A binder for this site on the PRD domain-containing protein from Bacillales has to cover hydrophobic side chains on a mostly helical surface while accommodating the charged and polar groups among them. Burying a leucine is generally favorable, but stripping water from a charge is costly unless a partner takes its place.

Target sequence: MLTEEMQERLSLLRDSSQIDKRTYDLVTSELNRLIEYEIIDLEHEQIGSFTNHLAIAAERINKQQPLESTTSEIEDVIHGNPVLYKESESVLEHCLYNEKAAGTRAEIGFVTLYLCMFTQS

Starting sequence of the 80-residue minibinder: NRRALERLARLLREAEEVLREAMRSPVSESERYVERLKRLQDEVLKVPVRGREGLLTWFYVYPAIEEYQFKIYAKEYAAQ

The predicted pose of the binder on its target:
């Protein structure tokens, strides 16, 4: 179950037209899956930021406007965490309704950075 | 790399100023402030950082600017 904070953030993004309903529904579903499998940490101070980022990133990708540029640090995270990178690709894929849309290395790497934070303590 | 960290700090301070101005401005101006924050966020993407300190600082700054955009959206929505 999403926290109240997570739900409020998603609802506000939808109601302010920053994400469309399809993105809202898919991201809500994926966040619930991530909670069920304990992939994300609901007590982490960045859980709200992750909620916003995933929703906004999914919307960008669904509209075929993904971020393209990585940094050397994002590249280091990707290279050090190939399994988590592939999991992050799946996370974003679960949020896509547009068959022409695909996450870029930059978008997937950003999600990887977030998931790394949740799996380390 | 001291220069990259200083640039990130400046970008964050600029974003904080943009947020403060947005909070004192009519909601009709919110789109312009969000656009300024998005440009600052794009500048963060261009800062080359190295090492754990660089990564942690970069990851502090980028999401903070994204959070500021969310706060402006929240203000705009509440005014409806």
């Amino acid at each position: 179950m999403l926290t109240e904070e997570m739900q409020e953030r998603l609802s506000l993004l939808r109601d302010s037209s920053q994400i469309d309903k399809r993105t809202y529904d898919l991201v809500t579903s994926e966040l619930n899956r991530l909670i069920e499998y304990e992939i994300i940490d609901l007590e982490h101070e960045q859980i709200g930021s992750f909620t916003n980022h995933l929703a906004i990133a999914a919307e960008r990708i669904n509209k075929q406007q993904p971020l393209e540029s990585t940094t050397s640090e994002i590249e280091d995270v990707i290279h050090g965490n190939p399994v988590l990178y592939k999991e992050s690709e799946s996370v974003l894929e679960h949020c896509l309704y547009n068959e022409k849309a695909a996450g870029t290395r930059a978008e997937i790497g950003f999600v990887t950075l977030y998931l790394c934070m949740f799996t380390q303590s | 790399n001291r220069r990259a960290l200083e640039r990130l700090a400046r970008l964050l301070r600029e974003a904080e100023e943009v947020l403060r101005e947005a909070m004192r401005s009519p909601v009709s101006e919110s789109e312009r402030y969000v656009e300024r924050l998005k440009r600052l966020q794009d500048e963060v993407l261009k800062v080359p950082v190295r090492g754990r300190e660089g990564l942690l600082t970069w990851f502090y700054v980028y999401p903070a600017i994204e959070e500021y955009q969310f706060k402006i959206y929240a203000k705009e929505y509440a005014a409806q």

All structures and outcomes here are computed, so each verdict reflects a prediction about the interface and not a measured affinity.

The starting binder works mainly through helix 3. Its L55, W58, F59 and Y62 cover a patch around target F110 and L113, its E66 and E67 meet target H53 and R9, and its F70, Y73 and Y77 lie around target L12 and Q18. The preceding loop touches target E73. Each design is made from, and compared with, the best so far, called the reference.

The first design, W58Y/E67G, is predicted to be harmful. In the reference, binder W58 rests against target I74, F110 and L113, while binder E67 forms a salt bridge with target R9 and a hydrogen bond to N52. The edits shrink the ring and replace the carboxylate with a poor helix former. No reliable pose results, and either change could be responsible.

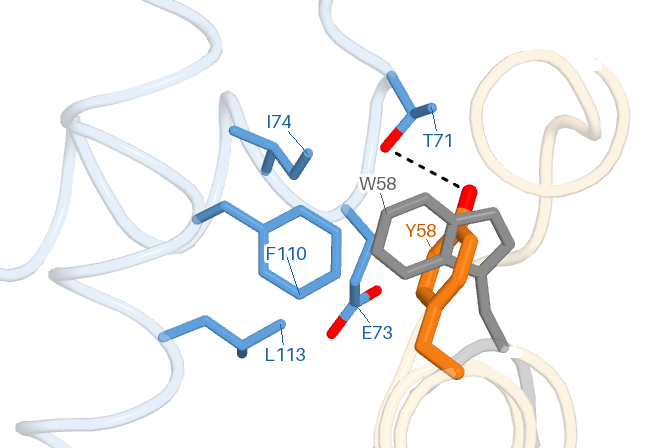
W58Y beside target I74, F110 and L113, with the old side chain gray, the new one orange and target residues blue. Here and below, any dashes link polar atoms that lie close in one sampled model; the text goes by what most predictions agree on, which may be fewer bonds.

For L45Q, in helix 2, the predicted effect is negative. Binder L45 only grazes target L67, T71 and F110, yet the glutamine variant cannot be placed with confidence. Such light contacts explain little; the leucine may also support the binder's own fold.

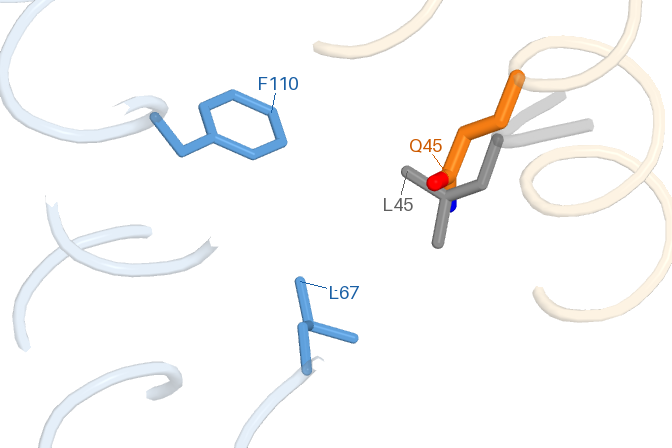
L45Q near target L67 and F110.

Y73W/Y77I is predicted to stabilize the complex. Binder Y73 contacts and hydrogen-bonds to target Q18; tryptophan gives up that bond but spreads across target L13, S16, Q18 and I56. Binder I77 keeps the tyrosine's contacts with target L12 and D15 and adds S16. Broader packing plausibly accounts for the gain, although this comparison cannot divide the credit. Both edits enter the reference.

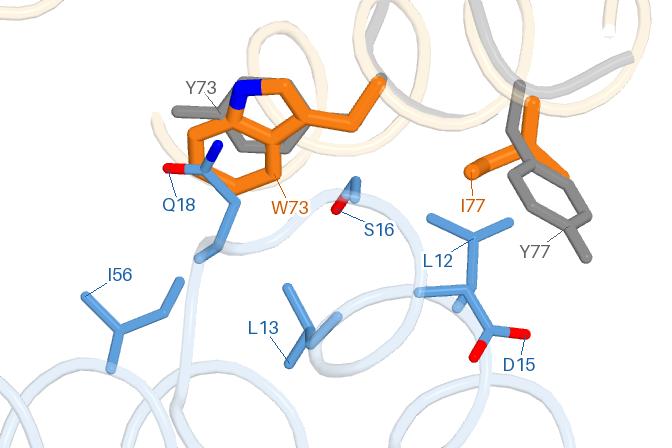
Y73W/Y77I with target L12, L13, D15, S16, Q18 and I56.

V49D/E67K is predicted to be severely damaging. Binder V49, in the loop, lies against target E73, and binder E67 pairs with target R9. Each edit would bring like charges together, a likely reason that no dependable binding mode emerges.

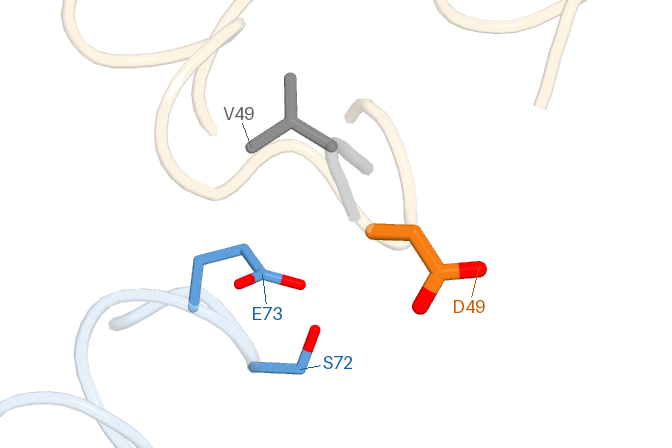
V49D near target S72 and E73, with the variant laid onto the earlier pose.

With R50Y/A74Y, the binder is predicted to bind much more weakly. Its loop residue R50 has no steady target contact, and its A74 only brushes target L12. A tyrosine may be too bulky for the alanine's space, but the variant's placement is too uncertain to show this.

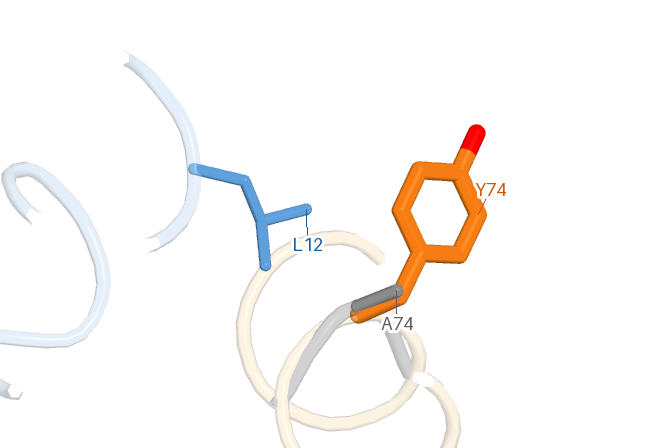
A74Y beside target L12.

The predicted effect of F59A/E66D is strongly negative. Binder F59 covers target F110, L113, Y114 and M117, while binder E66 hydrogen-bonds to target H53 and leans on I56. Alanine removes the ring, and aspartate shortens the carboxylate's reach. Either loss could explain why the model finds no convincing complex.

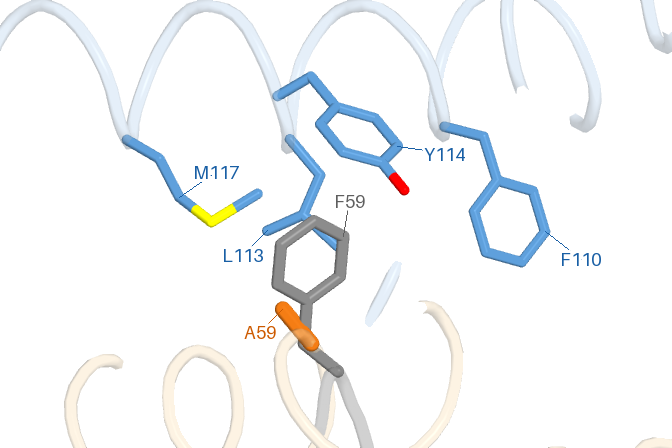
F59A among target F110, L113, Y114 and M117.

I77R is predicted to be highly advantageous. Binder I77 touches target L12, D15 and S16; arginine retains D15 and S16, and elsewhere binder W58 gains target T71. A positive charge beside the acidic D15 is a reasonable explanation, though this model shows no salt bridge between them. R77 is carried forward with W73.

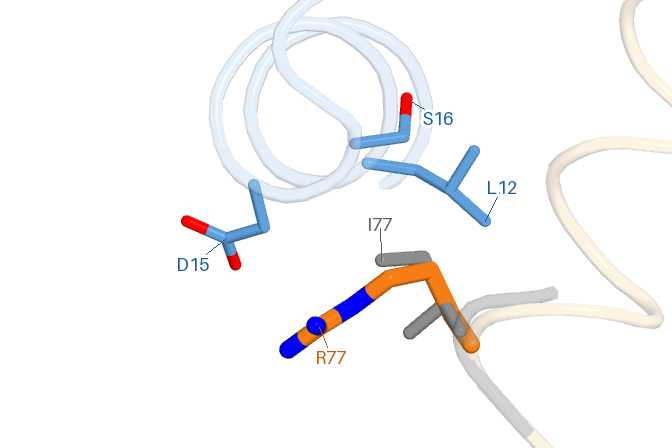
I77R with target L12, D15 and S16.

L55N/A74W is predicted to destabilize the complex greatly. Binder L55 sits against target E73 and L113, where asparagine would offer a polar amide in place of hydrocarbon. Tryptophan adds considerable bulk where binder A74 skims target L12. With no trustworthy pose, lost packing and crowding both remain possible.

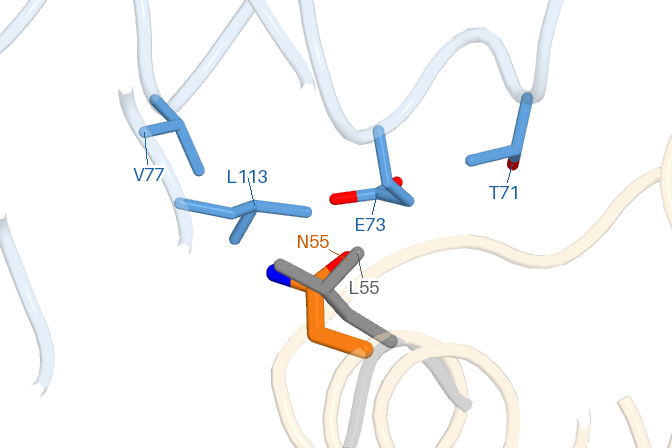
L55N near target T71, E73, V77 and L113, with the variant laid onto the earlier pose.

E31R/W58F is predicted to be very harmful. Binder position 31, in helix 2, makes no lasting target contact before or after. Binder W58 reaches target T71, I74 and F110, whereas phenylalanine keeps only F110. A new backbone hydrogen bond from binder V49 to target S72 does not compensate. The smaller ring is the more obvious suspect, but the charge reversal cannot be excluded.

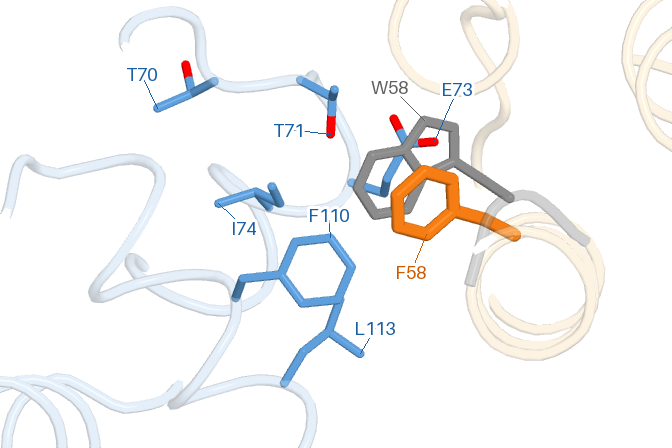
W58F with target T71, I74, F110 and L113.

L55R alone has a strongly negative predicted effect. Arginine keeps the leucine's contact with target E73 but loses L113. The backbone hydrogen bond from binder G51 to target E73 also disappears, while binder V49 gains one to target S72. No salt bridge forms despite the neighboring acid, suggesting that this position is more useful for hydrophobic packing.

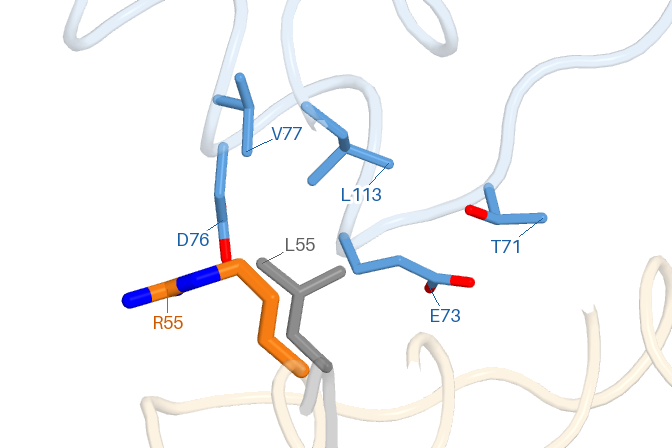
L55R with target E73, D76, V77 and L113.

The F70D/W73L design is predicted to bind far more weakly. Binder F70 nestles among target R9, L12, L13 and N52, and binder W73 covers target L13, Q18 and I56. Removing both rings and setting a carboxylate beside leucines probably undermines this patch, although no clear pose is available to inspect.

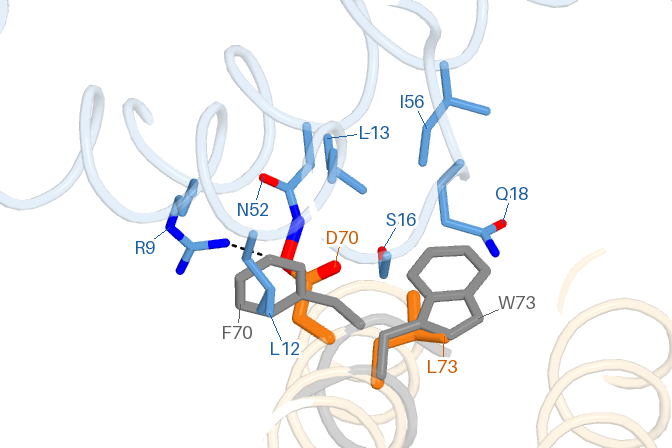
F70D/W73L with target R9, L12, L13, Q18, N52 and I56.

W58F/W73Y is predicted to destabilize the complex. Here binder F58 retains the tryptophan's partners and adds target E73 and L113, while binder Y73 loses target I56 but adds L12, S16 and a hydrogen bond to Q18. Binder K38 also bonds to Q18, and binder R77 forms a salt bridge with target E8. Against these gains, binder L55 loses target L113, binder F59 loses target F110, and binder E66 loses its hydrogen bond to target H53. The new contacts apparently do not repay those displaced.

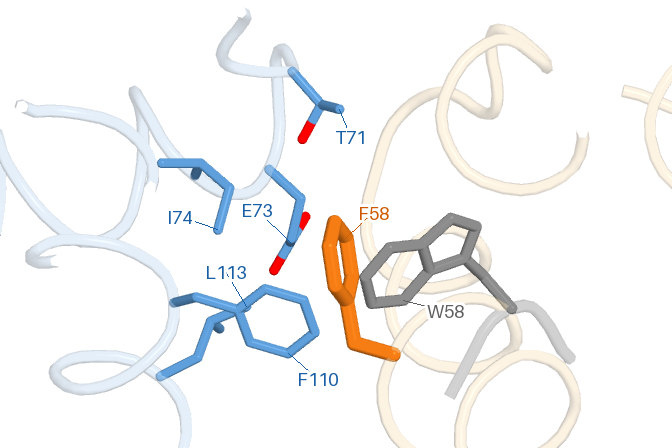
W58F near target T71, E73, I74, F110 and L113, with the old binder laid onto the new pose.

L45M/R77Q is predicted to be very damaging. Binder L45 now packs against target L67 and T70, whereas methionine only grazes S69 and T71. Binder Q77 still touches target D15 and S16 but lacks arginine's charge. Poorer packing, weaker electrostatic attraction or both could be at work.

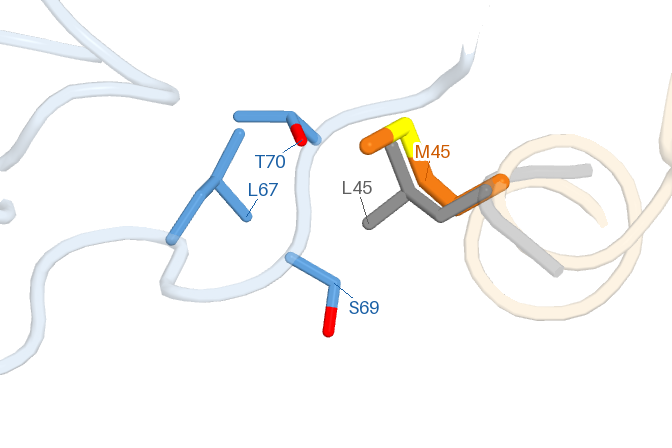
L45M beside target L67, S69 and T70.

For G51H/W58Y, the predicted effect is markedly negative. Binder G51 bonds through its backbone to target E73, and glycine allows loop conformations that are difficult for other residues. Tyrosine also reduces the ring that binder W58 presents to target T71, I74 and F110. The variant has no well-defined position on the target, leaving both explanations tentative.

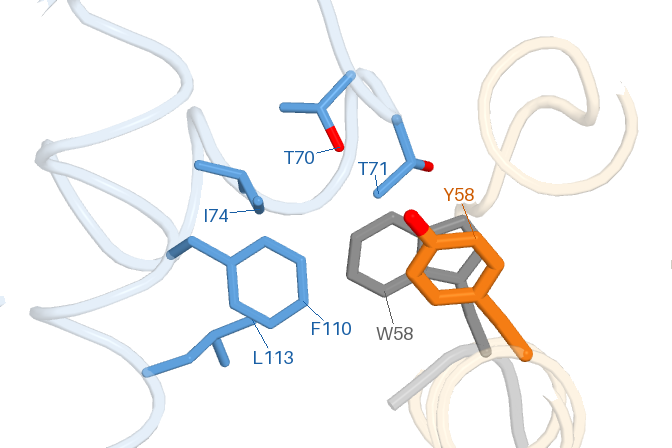
W58Y near target T71, I74 and F110, with the variant laid onto the earlier pose.

G51K/E66W is predicted to be severely harmful. Lysine replaces the same loop glycine, and tryptophan puts a large ring where binder E66 fits against target H53 and I56, removing the carboxylate that bonds to H53. Loop strain or crowding may be why no credible pose is found.

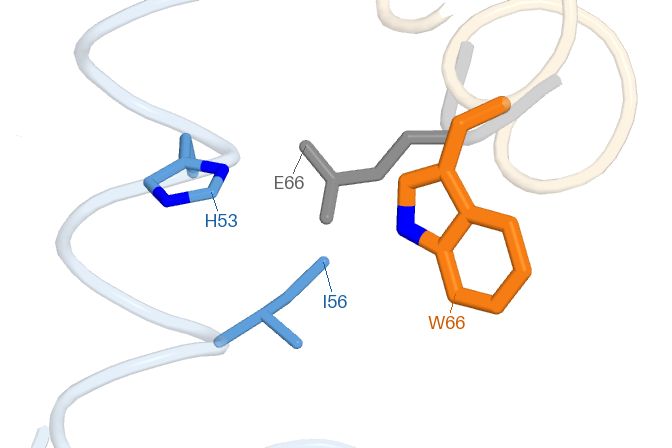
E66W beside target H53 and I56.

With W73Y alone, the binder is predicted to bind much more weakly. Tyrosine keeps target L13 and Q18 and hydrogen-bonds to Q18, but it no longer reaches I56. Farther away, binder L45 loses target L67, binder F59 loses target F110, and the backbone bond to target E73 shifts from binder G51 to V49. This reversion isolates the value of W73, whose reach seems to outweigh the hydrogen bond. The contacts do not clearly explain why the penalty is milder alongside W58F.

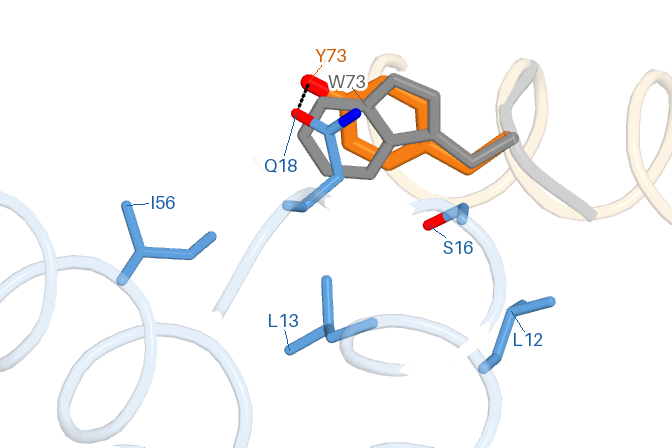
W73Y with target L13, S16, Q18 and I56.

P63M/F70Y is predicted to be helpful. Binder P63 makes only glancing contact with target S49 and Y114, whereas methionine settles against Q46 and Y114. Replacing proline also restores a backbone NH, which may steady helix 3. Binder Y70 keeps target R9, L12 and N52 but loses L13. Elsewhere, binder L45 gains target F110 and binder R77 gains target L12. Neither edit is tested alone, and both join the reference.

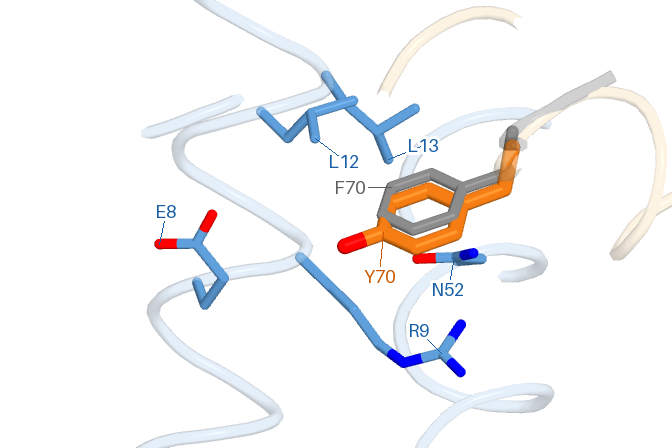
F70Y with target E8, R9, L12, L13 and N52.

E67D/W73Q has a negative predicted effect. Binder D67 preserves the salt bridge with target R9. Binder Q73 touches target L12 and hydrogen-bonds to S16, but gives up the tryptophan's contacts with L13, Q18 and I56. Binder K38 and Y62 gain hydrogen bonds, while binder L45 and V49 lose their hold around target T71. Loss of the large ring is a plausible cause, though the shorter acid may contribute.

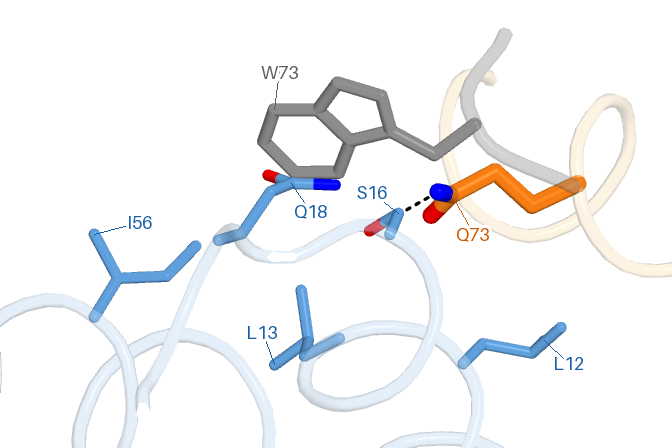
W73Q with target L12, L13, S16, Q18 and I56.

The best design overall carries P63M/F70Y/Y73W/Y77R. Its interface is modelled with confidence, and it is predicted to bind much more tightly than the starting binder.

Final sequence: NRRALERLARLLREAEEVLREAMRSPVSESERYVERLKRLQDEVLKVPVRGREGLLTWFYVYMAIEEYQYKIWAKERAAQ

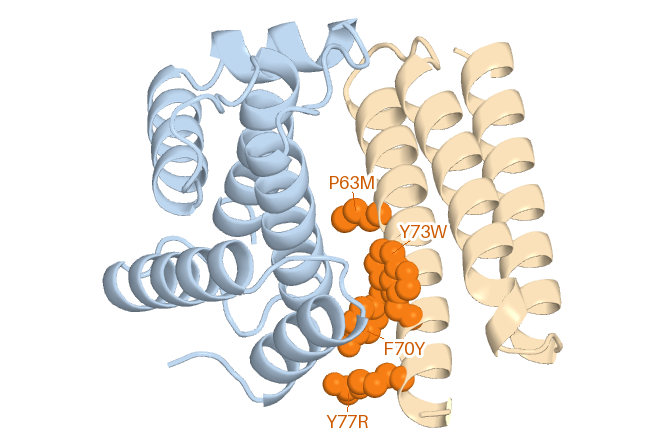
The final complex, with the target pale blue, the binder pale orange and the side chains of P63M/F70Y/Y73W/Y77R as orange spheres.

The predictions favor a binder whose helix 3 covers the target's hydrophobic patches and matches the charges beside them. Around target F110 and L113, they favor an aliphatic L55 with aromatic W58, F59 and Y62, supported by binder L45. Toward the other end, they favor tryptophan at binder position 73, spanning target L13, Q18 and I56, and arginine at 77, which forms a salt bridge with target D15 in the final model. In between, binder E66 and E67 supply acidic partners for target H53 and R9. Binder M63 and Y70 are favored as a pair.

Single edits argue against glutamine at binder position 45, arginine at 55 and tyrosine at 73. Paired edits add less certain warnings against shrinking the rings at 58, 59 and 70, adding bulk at 66 or 74, replacing G51, and placing like charges opposite target R9 or E73. Where a smaller side chain offers a new hydrogen bond at the cost of broad aromatic packing, the predictions favor keeping the packing.